Q: The target is a DUF4369 domain-containing protein from Hymenobacteraceae, possibly just one domain of it: MLRIFLSLFLLTAGLSGFAQTAIPVNGAYLAGHYYDRSGQRVDGLLSHAFTQPVKGAPANYLYFKPTPEAKEQKLTVQEVQAFVIGQDSFTVKRDFSINNHDQLPEDFMRVVKSGPLSYYLHYATANTPRRRNVLTHFVEKEGELYRMAIPKNFNEQIMALVSDNKEILKKVKSKEYQFKDLQLLIDEYNLSKSPSPAKL

The starting design is an 85-residue minibinder: DEEEFLSPYDLLRELAEDMVDYMENDNGEEFGEALDELEAFVPPEDVEELKRLFDDLESASPEERAAKRDELREYFEEFYDKYFD

Here is the predicted structure of the unmutated complex.
Amino acid sequence: MLRIFLSLFLLTAGLSGFAQTAIPVNGAYLAGHYYDRSGQRVDGLLSHAFTQPVKGAPANYLYFKPTPEAKEQKLTVQEVQAFVIGQDSFTVKRDFSINNHDQLPEDFMRVVKSGPLSYYLHYATANTPRRRNVLTHFVEKEGELYRMAIPKNFNEQIMALVSDNKEILKKVKSKEYQFKDLQLLIDEYNLSKSPSPAKL
Amino acid sequence: DEEEFLSPYDLLRELAEDMVDYMENDNGEEFGEALDELEAFVPPEDVEELKRLFDDLESASPEERAAKRDELREYFEEFYDKYFD
Repeated sequence: MLRIFLSLFLLTAGLSGFAQTAIPVNGAYLAGHYYDRSGQRVDGLLSHAFTQPVKGAPANYLYFKPTPEAKEQKLTVQEVQAFVIGQDSFTVKRDFSINNHDQLPEDFMRVVKSGPLSYYLHYATANTPRRRNVLTHFVEKEGELYRMAIPKNFNEQIMALVSDNKEILKKVKSKEYQFKDLQLLIDEYNLSKSPSPAKL
Repeated sequence: DEEEFLSPYDLLRELAEDMVDYMENDNGEEFGEALDELEAFVPPEDVEELKRLFDDLESASPEERAAKRDELREYFEEFYDKYFD
């Protein structure tokens, strides 16, 4: 009992550290473009929206206007393979789960990093009493998506992904790199996989 | 419209802390609903034992109820330490 009460106190303290990544403003229209399923670019005003996952349906949508005066169009992964809203890029990922119940054949994810390790965020509204907005973190290596588990398991997950880099592996084992450092870890790993620059 | 985003871990923590509150306030309906939601985040074997203890508490006689609640609380604290400690 007392330990659970102390954990409630710690949860309140933990919430002060939210907002670790830039997040698009839901419902705002910004200049951008999308690529249709054939790869053709379409420019206009874009807005990203998301909802609760329902039986394998995509949770993420794109609203599009060719001009500010035009009627909005709701577009999904059925019409769009990628889009850019301001500085934020989104792409389609396939055959992944965001928890034990919700498996998605395809949906949009925000692209945060691209490289030998890629990093994505999946947006959804959780099906819990409080209906919280949830960001699920994914790392991709060699075409395989890995859902980043709870922070308690972070070391085991990431050690497998970076086992070929002894310096990063050491920082993970010593807890110098923790879950909050995921982007820095990925930047360091991707840099280490770059060939030495040619002397030009 | 300001929006707050949680990781799945933060969501699981929030859910677990609500479950403690429901248990302490004898709020069995909400506790049972939270158990169903917990299945999204943790292995089934951890939830199965919690469900059994919850069912025992919900079917307990008035004389047994305090003992059954203590049983559930003790197991839930061990469960909580497994994921958040």

Where do they meet?

A: Binder Phe5, in an early loop, rests against target Phe50, Tyr123 and the Asn133–Leu135 strand. The binder's first helix reaches target Arg130, Arg132, Ile150 and Pro151. Its second meets the target's Thr128 and Asn100 loops, and its fourth lies by target Ile150 and Lys152. All structures and outcomes here are computed predictions, not laboratory measurements.

Q: With the starting design as the current lead, what do Leu11His, Val20Arg and Glu37Leu do?

A: The variant is predicted to bind more weakly. Binder His11 keeps leucine's contact with target Arg132 and adds Val134, Leu37 still meets target Thr128 and Pro129, and position 20 stays off the interface. These contacts don't explain the loss.

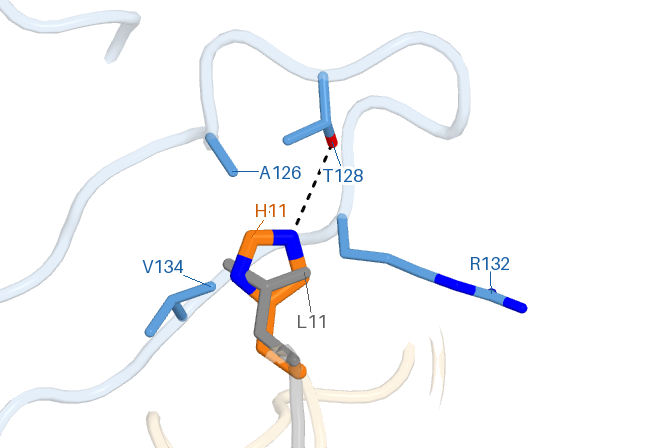
Leu11His near target Arg132 and Val134, with the old side chain gray, the new one orange and target residues blue. These views use one predicted model apiece and draw its polar contacts as dashes; the text goes by what most predictions agree on, which may be fewer bonds.

Q: What about Tyr9Glu, Glu39Asp and Ala40Asn?

A: Predicted binding is weaker, and the binder cannot be placed reliably, so its new contacts are unknown. In the current lead, Tyr9 lies against target Ile150 and Pro151, a nonpolar surface that probably suits glutamate poorly. The other edits alter residues whose backbones hydrogen-bond to target Asn100.

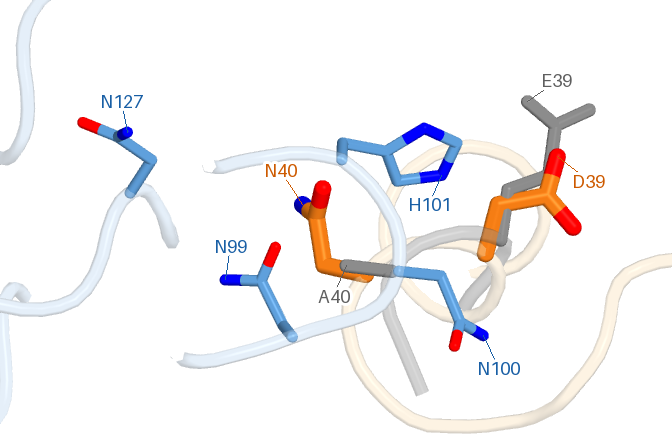
Ala40Asn and Glu39Asp beside target Asn99, Asn100 and His101.

Q: And Leu11Ser, Glu14Gln and Glu37Ile?

A: This design is expected to bind much more weakly, with an uncertain placement. Serine shortens the binder side chain touching target Arg132, glutamine removes the charge paired with target Arg130 and Arg132, and isoleucine replaces an acid by target Thr128. Their effects can't be separated.

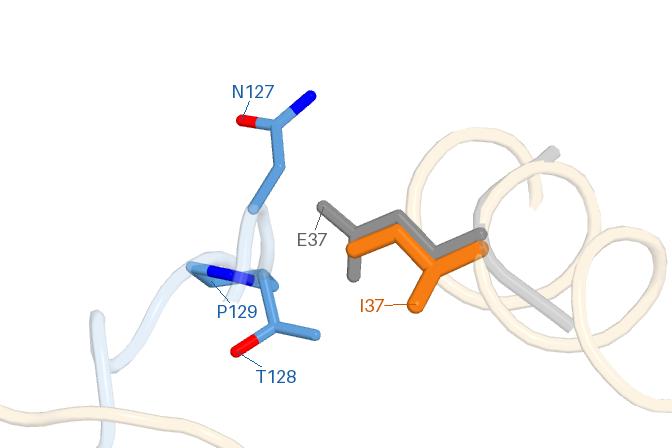
Glu37Ile, laid onto the earlier pose, by target Thr128 and Pro129.

Q: How do Phe5Tyr, Leu11Glu and Asp18Asn fare?

A: Much weaker binding is predicted, and no dependable arrangement emerges. Tyrosine adds a hydroxyl to the binder ring nestled among target Phe50, Tyr123 and Leu135, where it may lack a partner. The binder also trades Leu11 for an acid beside target Arg132 and gives up Asp18's salt bridge to target Arg130.

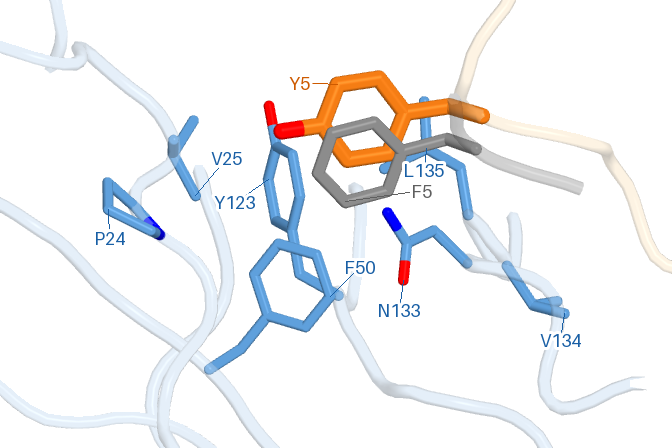
Phe5Tyr with target Phe50, Tyr123 and Asn133 to Leu135.

Q: What follows from Leu6Ser, Glu24His and Glu39Asp?

A: The variant is modelled as binding far more weakly, its position unresolved. Binder Leu6 touches target Arg132 and pairs its backbone with target Asn133 and Leu135. Serine could make those bonds but may hold the loop less firmly. Glu24 has no lasting contact, while aspartate at 39 could alter the backbone facing target Asn100.

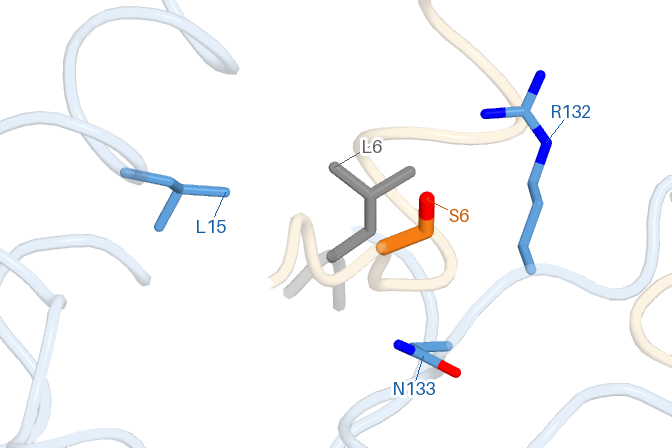
Leu6Ser near target Arg132 and Asn133.

Q: Take Ser7Ile, Glu39Lys and Arg73Gln.

A: They are predicted to make the design bind much more weakly, with no trustworthy placement. Binder Ser7 only grazes target Val134, Leu135 and His137, but a branched replacement might distort the neighbouring backbone pairing. Lys39 reverses a charge near target Asn100, and Arg73 lies off the interface.

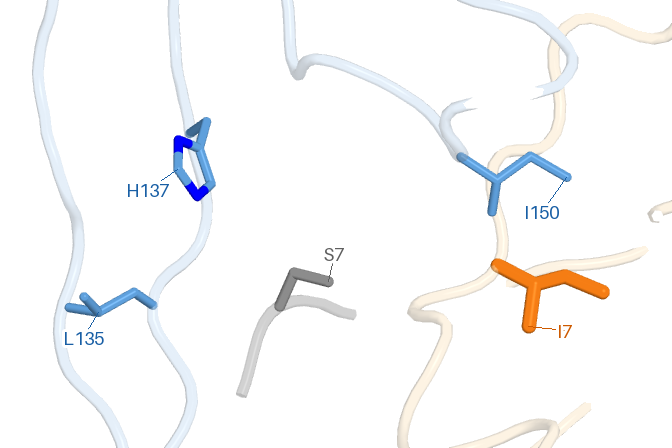
Ser7Ile, laid onto the earlier pose, near target Leu135 and His137.

Q: What happens with Glu39Lys, Ala40Leu and Tyr83Arg?

A: The prediction is weaker binding, with the docking left unclear. Binder Ala40 fits against target Asn99 and His101, where leucine may crowd the backbone bonds from positions 39 and 40 to target Asn100. Arginine also replaces the binder ring that covers nonpolar target Ile150.

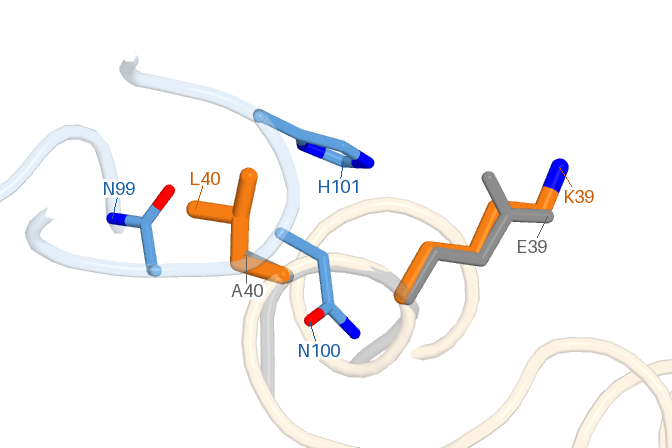
Ala40Leu and Glu39Lys, laid onto the earlier pose, by target Asn99 to His101.

Q: And Pro8Glu, Arg13Lys and Glu37His?

A: Predicted binding is about the same, so the current lead stays. As the binder repositions, position 8 exchanges target Val134 and Thr136 for Ala149 and a salt bridge to Arg147. Binder His37 keeps its neighbours and hydrogen-bonds to the backbone of target Asn127, while Lys13 stays clear. Binder Leu11 and Phe41 gain contacts too, but gains and losses apparently balance.

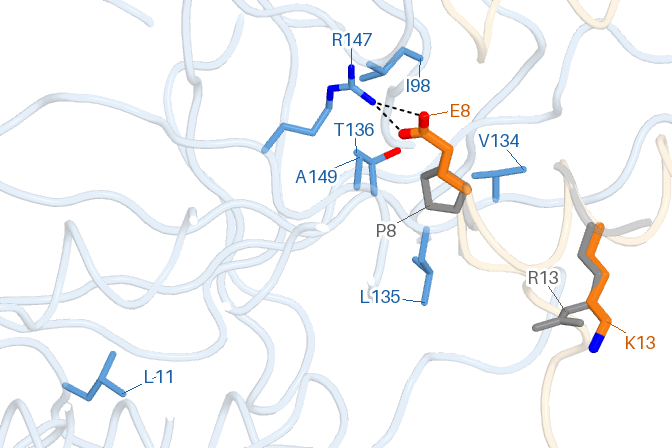
Pro8Glu and Arg13Lys, with target Val134, Thr136, Arg147 and Ala149.

Q: What do Glu3Gln, Glu14Thr and Asp18Gln do?

A: The design is expected to bind more weakly, and its placement is doubtful. Glutamine could in principle keep binder Glu3's hydrogen bond to target Asn133. However, the other edits remove both of the first helix's acids facing target Arg130, which may cost electrostatic attraction.

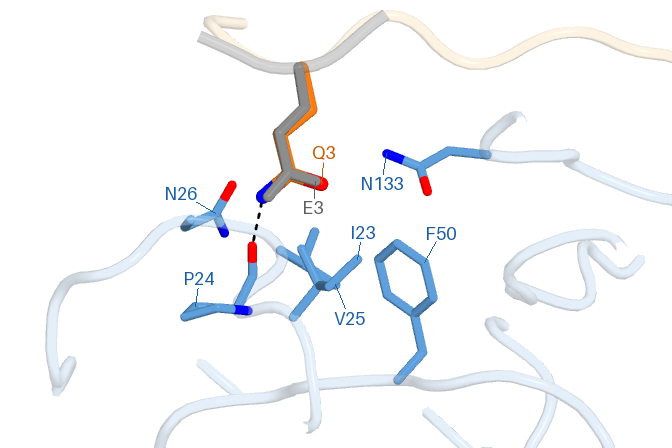
Glu3Gln near target Phe50 and Asn133.

Q: How about Phe5Leu, Tyr9Met and Glu17Val?

A: Binding is predicted to weaken, with no settled position for the binder. It loses aromatic rings against both target Phe50 and Tyr123 and target Ile150 and Pro151. The replacements are still hydrophobic, so flat shape may matter. Binder Glu17 has no regular partner to lose.

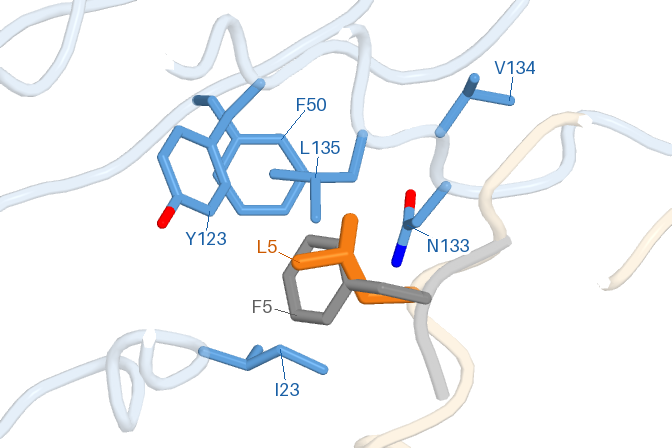
Phe5Leu with target Phe50, Tyr123 and Leu135.

Q: And Ser7Val, Glu17Asn and Tyr83Val?

A: Much weaker binding is computed, and the complex is poorly defined. Valine again puts a branched side chain in the binder loop beside target Leu135. At binder position 83 it offers far less surface than tyrosine to cover target Ile150. Either could contribute, as could the edit at noncontacting position 17.

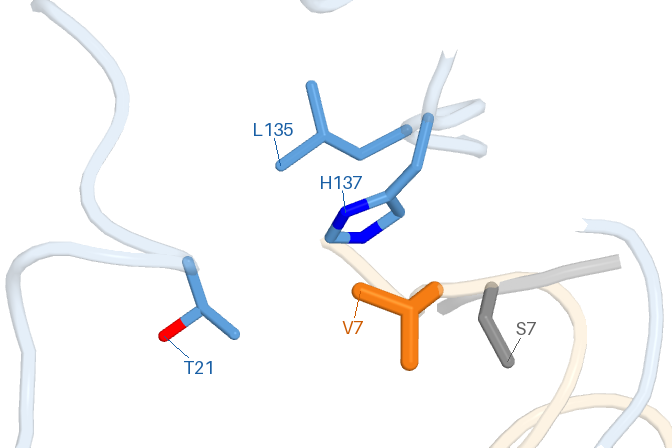
Ser7Val near target Leu135 and His137.

Q: What comes of Glu4Ser, Tyr9Phe and Phe84Met?

A: This variant is predicted to bind more weakly, without a reliable docking. Binder Glu4 and Phe84 only brush target Asn133 and Lys152, respectively, and position 9 keeps a ring for target Ile150. The old contacts offer little explanation, though the lost hydroxyl might matter.

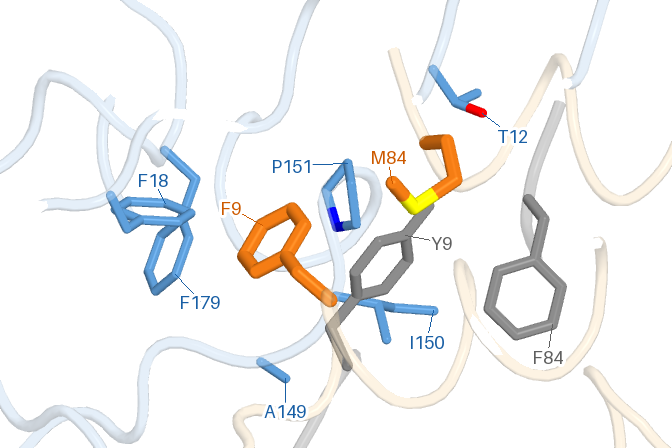
Tyr9Phe and Phe84Met, with target Ile150, Pro151 and Phe179.

Q: Consider Phe5Tyr, Glu14Lys and Glu37Asp.

A: The design is modelled to bind much more weakly, and where it sits is uncertain. The extra hydroxyl returns beside target Phe50, and binder Lys14 brings a positive charge toward target Arg130 and Arg132, probably repelling them. Aspartate also shortens the binder's reach toward target Thr128.

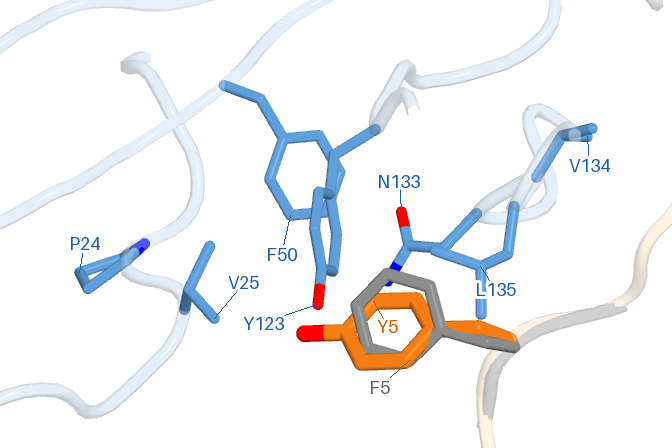
Phe5Tyr among target Phe50, Tyr123, Val134 and Leu135.

Q: What about Glu4Leu, Arg73Glu and Lys82Leu?

A: This design is predicted to bind much more tightly and becomes the current lead, carrying all three edits. Binder Leu4 and Glu73 make no persistent contact, and Leu82, like the lysine, only skims target Lys152. Instead the binder resettles, bringing its Pro8 against target Ala149, Tyr9 against target Phe179 and Leu12 against target Pro151. Removing a positive charge near target Lys152 may help, but no edit is isolated.

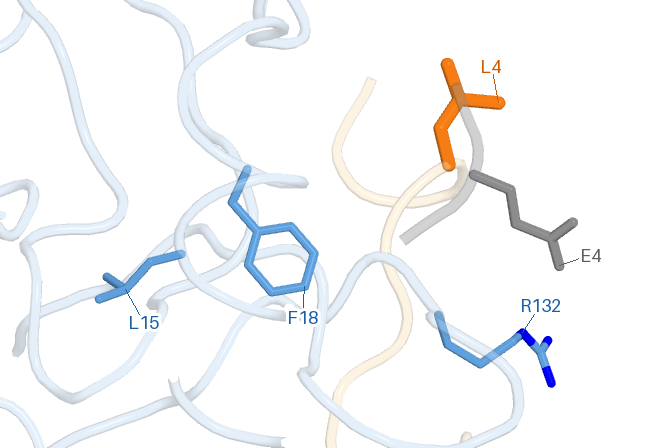
Glu4Leu with target Leu15, Phe18 and Arg132.

Q: And Glu14Leu, Tyr22Phe and Phe41Trp?

A: Tighter binding is predicted, and all three are carried into the current lead. Binder Trp41 keeps phenylalanine's contacts with target Asn99, Thr128 and Val134 and adds Ala126, so the larger ring plausibly fills the space better. The gain comes despite binder position 14 losing its salt bridge to target Arg132, position 22 its hydrogen bond to target Arg130, and Pro8 its contact with target Val134.

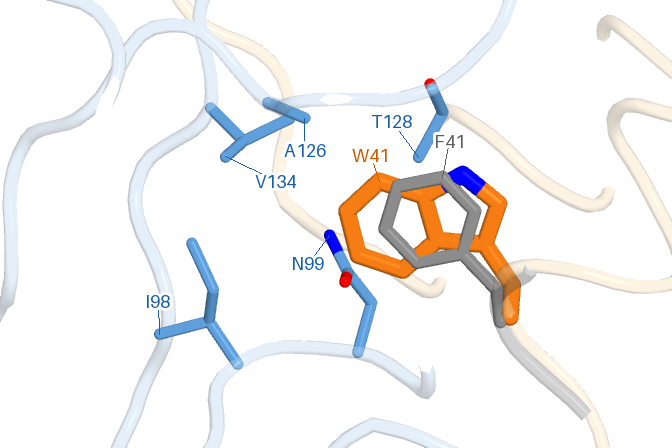
Phe41Trp among target Asn99, Ala126, Thr128 and Val134.

Q: How do Leu6Tyr, Ala40Pro and Trp41Tyr compare?

A: The variant is expected to bind far more weakly. Binder Tyr6 gains a hydrogen bond to target Arg132 and Pro40 still bonds to target Asn100, but Tyr41 loses target Ala126 and Thr128. The binder moves, forming salt bridges from Glu30 and Glu33 to target Arg130, while its Pro8 leaves target Thr136 and its Tyr9 leaves target Met148 and Ala149. The polar gains apparently don't repay the lost packing.

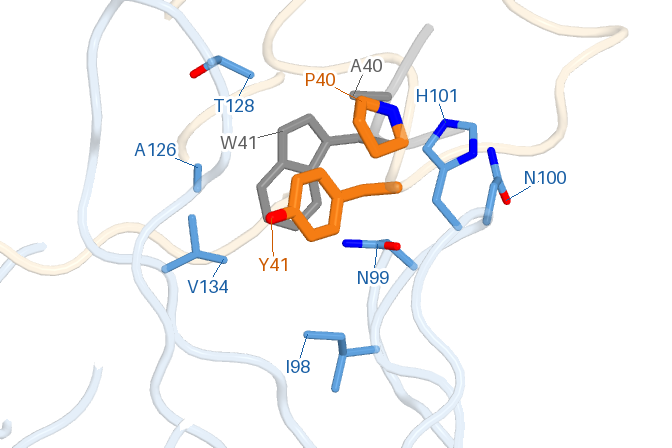
Trp41Tyr and Ala40Pro near target Asn99, Asn100, Ala126 and Thr128.

Q: What do Arg13Lys, Met19Ala and Phe84Met do?

A: Predicted binding is much weaker. Binder Phe84 now rests on target Pro151, and methionine loses that contact. Positions 13 and 19 stay off the interface, though alanine might loosen the binder's own fold. The binder slides, and small gains at target Val134 and Asn100 seem not to compensate.

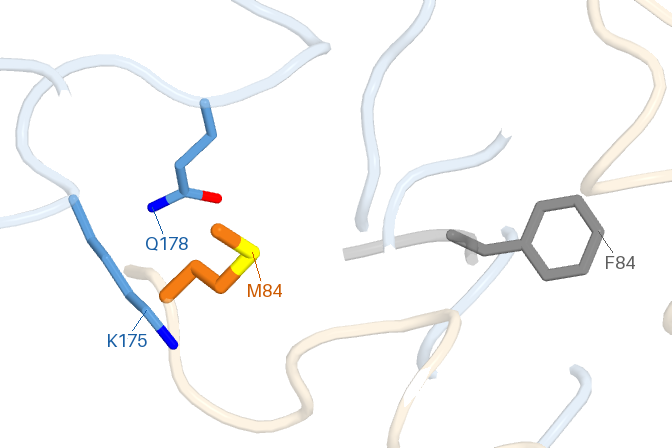
Phe84Met, with the old binder laid onto the new pose, near target Lys175 and Gln178.

Q: And Glu3Asn, Tyr9Glu and Glu37Asp?

A: The design is predicted to bind much more weakly, with no credible placement. Binder Tyr9 now spans target Met148 to Pro151, Phe154 and Phe179, a hydrophobic patch where a charge is probably costly. Aspartate may be too short for binder Glu37's hydrogen bonds to target Thr128 and the Arg130 backbone. Binder Glu3 no longer has a stable partner.

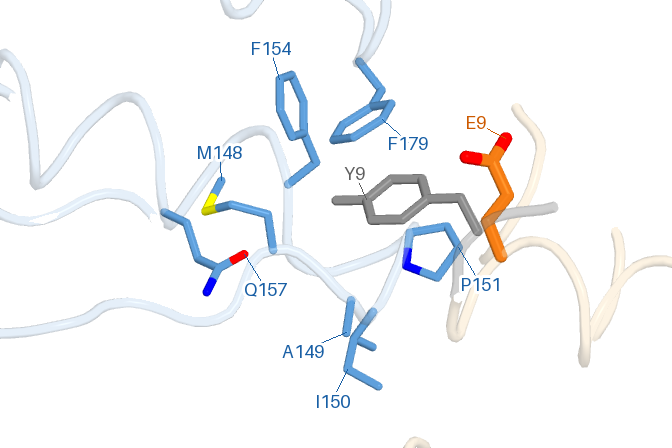
Tyr9Glu, laid onto the earlier pose, by target Ile150, Pro151, Phe154 and Phe179.

Q: Which design is best overall?

A: The one combining Glu4Leu, Arg73Glu and Lys82Leu with Glu14Leu, Tyr22Phe and Phe41Trp. It is predicted to bind much more tightly than the start, with a confidently modelled interface.

Its sequence is: DEELFLSPYDLLRLLAEDMVDFMENDNGEEFGEALDELEAWVPPEDVEELKRLFDDLESASPEERAAKRDELEEYFEEFYDLYFD

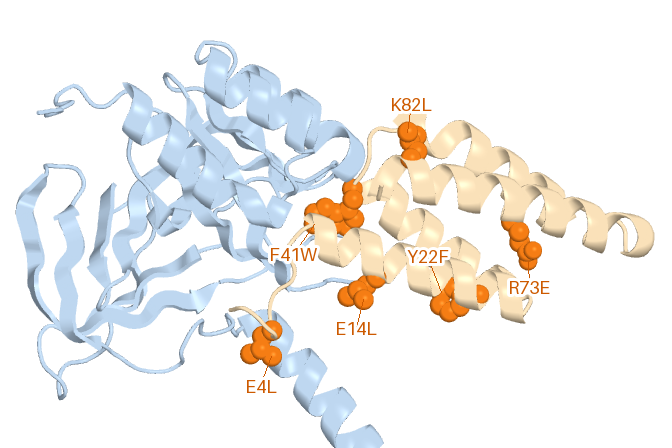
The whole final complex, with the target pale blue, the binder pale orange and side chains differing from the start as orange spheres.

Q: What does this target want from a binder?

A: Every round combines edits, so single-position preferences are inferences. The predictions favor rings at the main anchors: binder Phe5 against target Phe50 and Tyr123, Tyr9 on the patch around target Ile150 and Phe179, Trp41 by target Ala126 and Val134, and Tyr83 and Phe84 over target Pro151.

They also favor backbone hydrogen bonds from binder Leu6 to target Asn133 and Leu135, and from binder Glu39, Ala40 and Val42 to target Asn100, with small side chains at 7 and 40. Binder Asp18 and Glu37 engage target Arg130, and binder Asp46 pairs with target Lys152, although the acid at 14 appears dispensable.

The predictions discourage a charge at binder position 9, a hydroxyl on the ring at 5, branching at 7, lysine facing the target's arginines, and smaller or non-aromatic anchors. Extra salt bridges don't appear to make up for lost hydrophobic packing.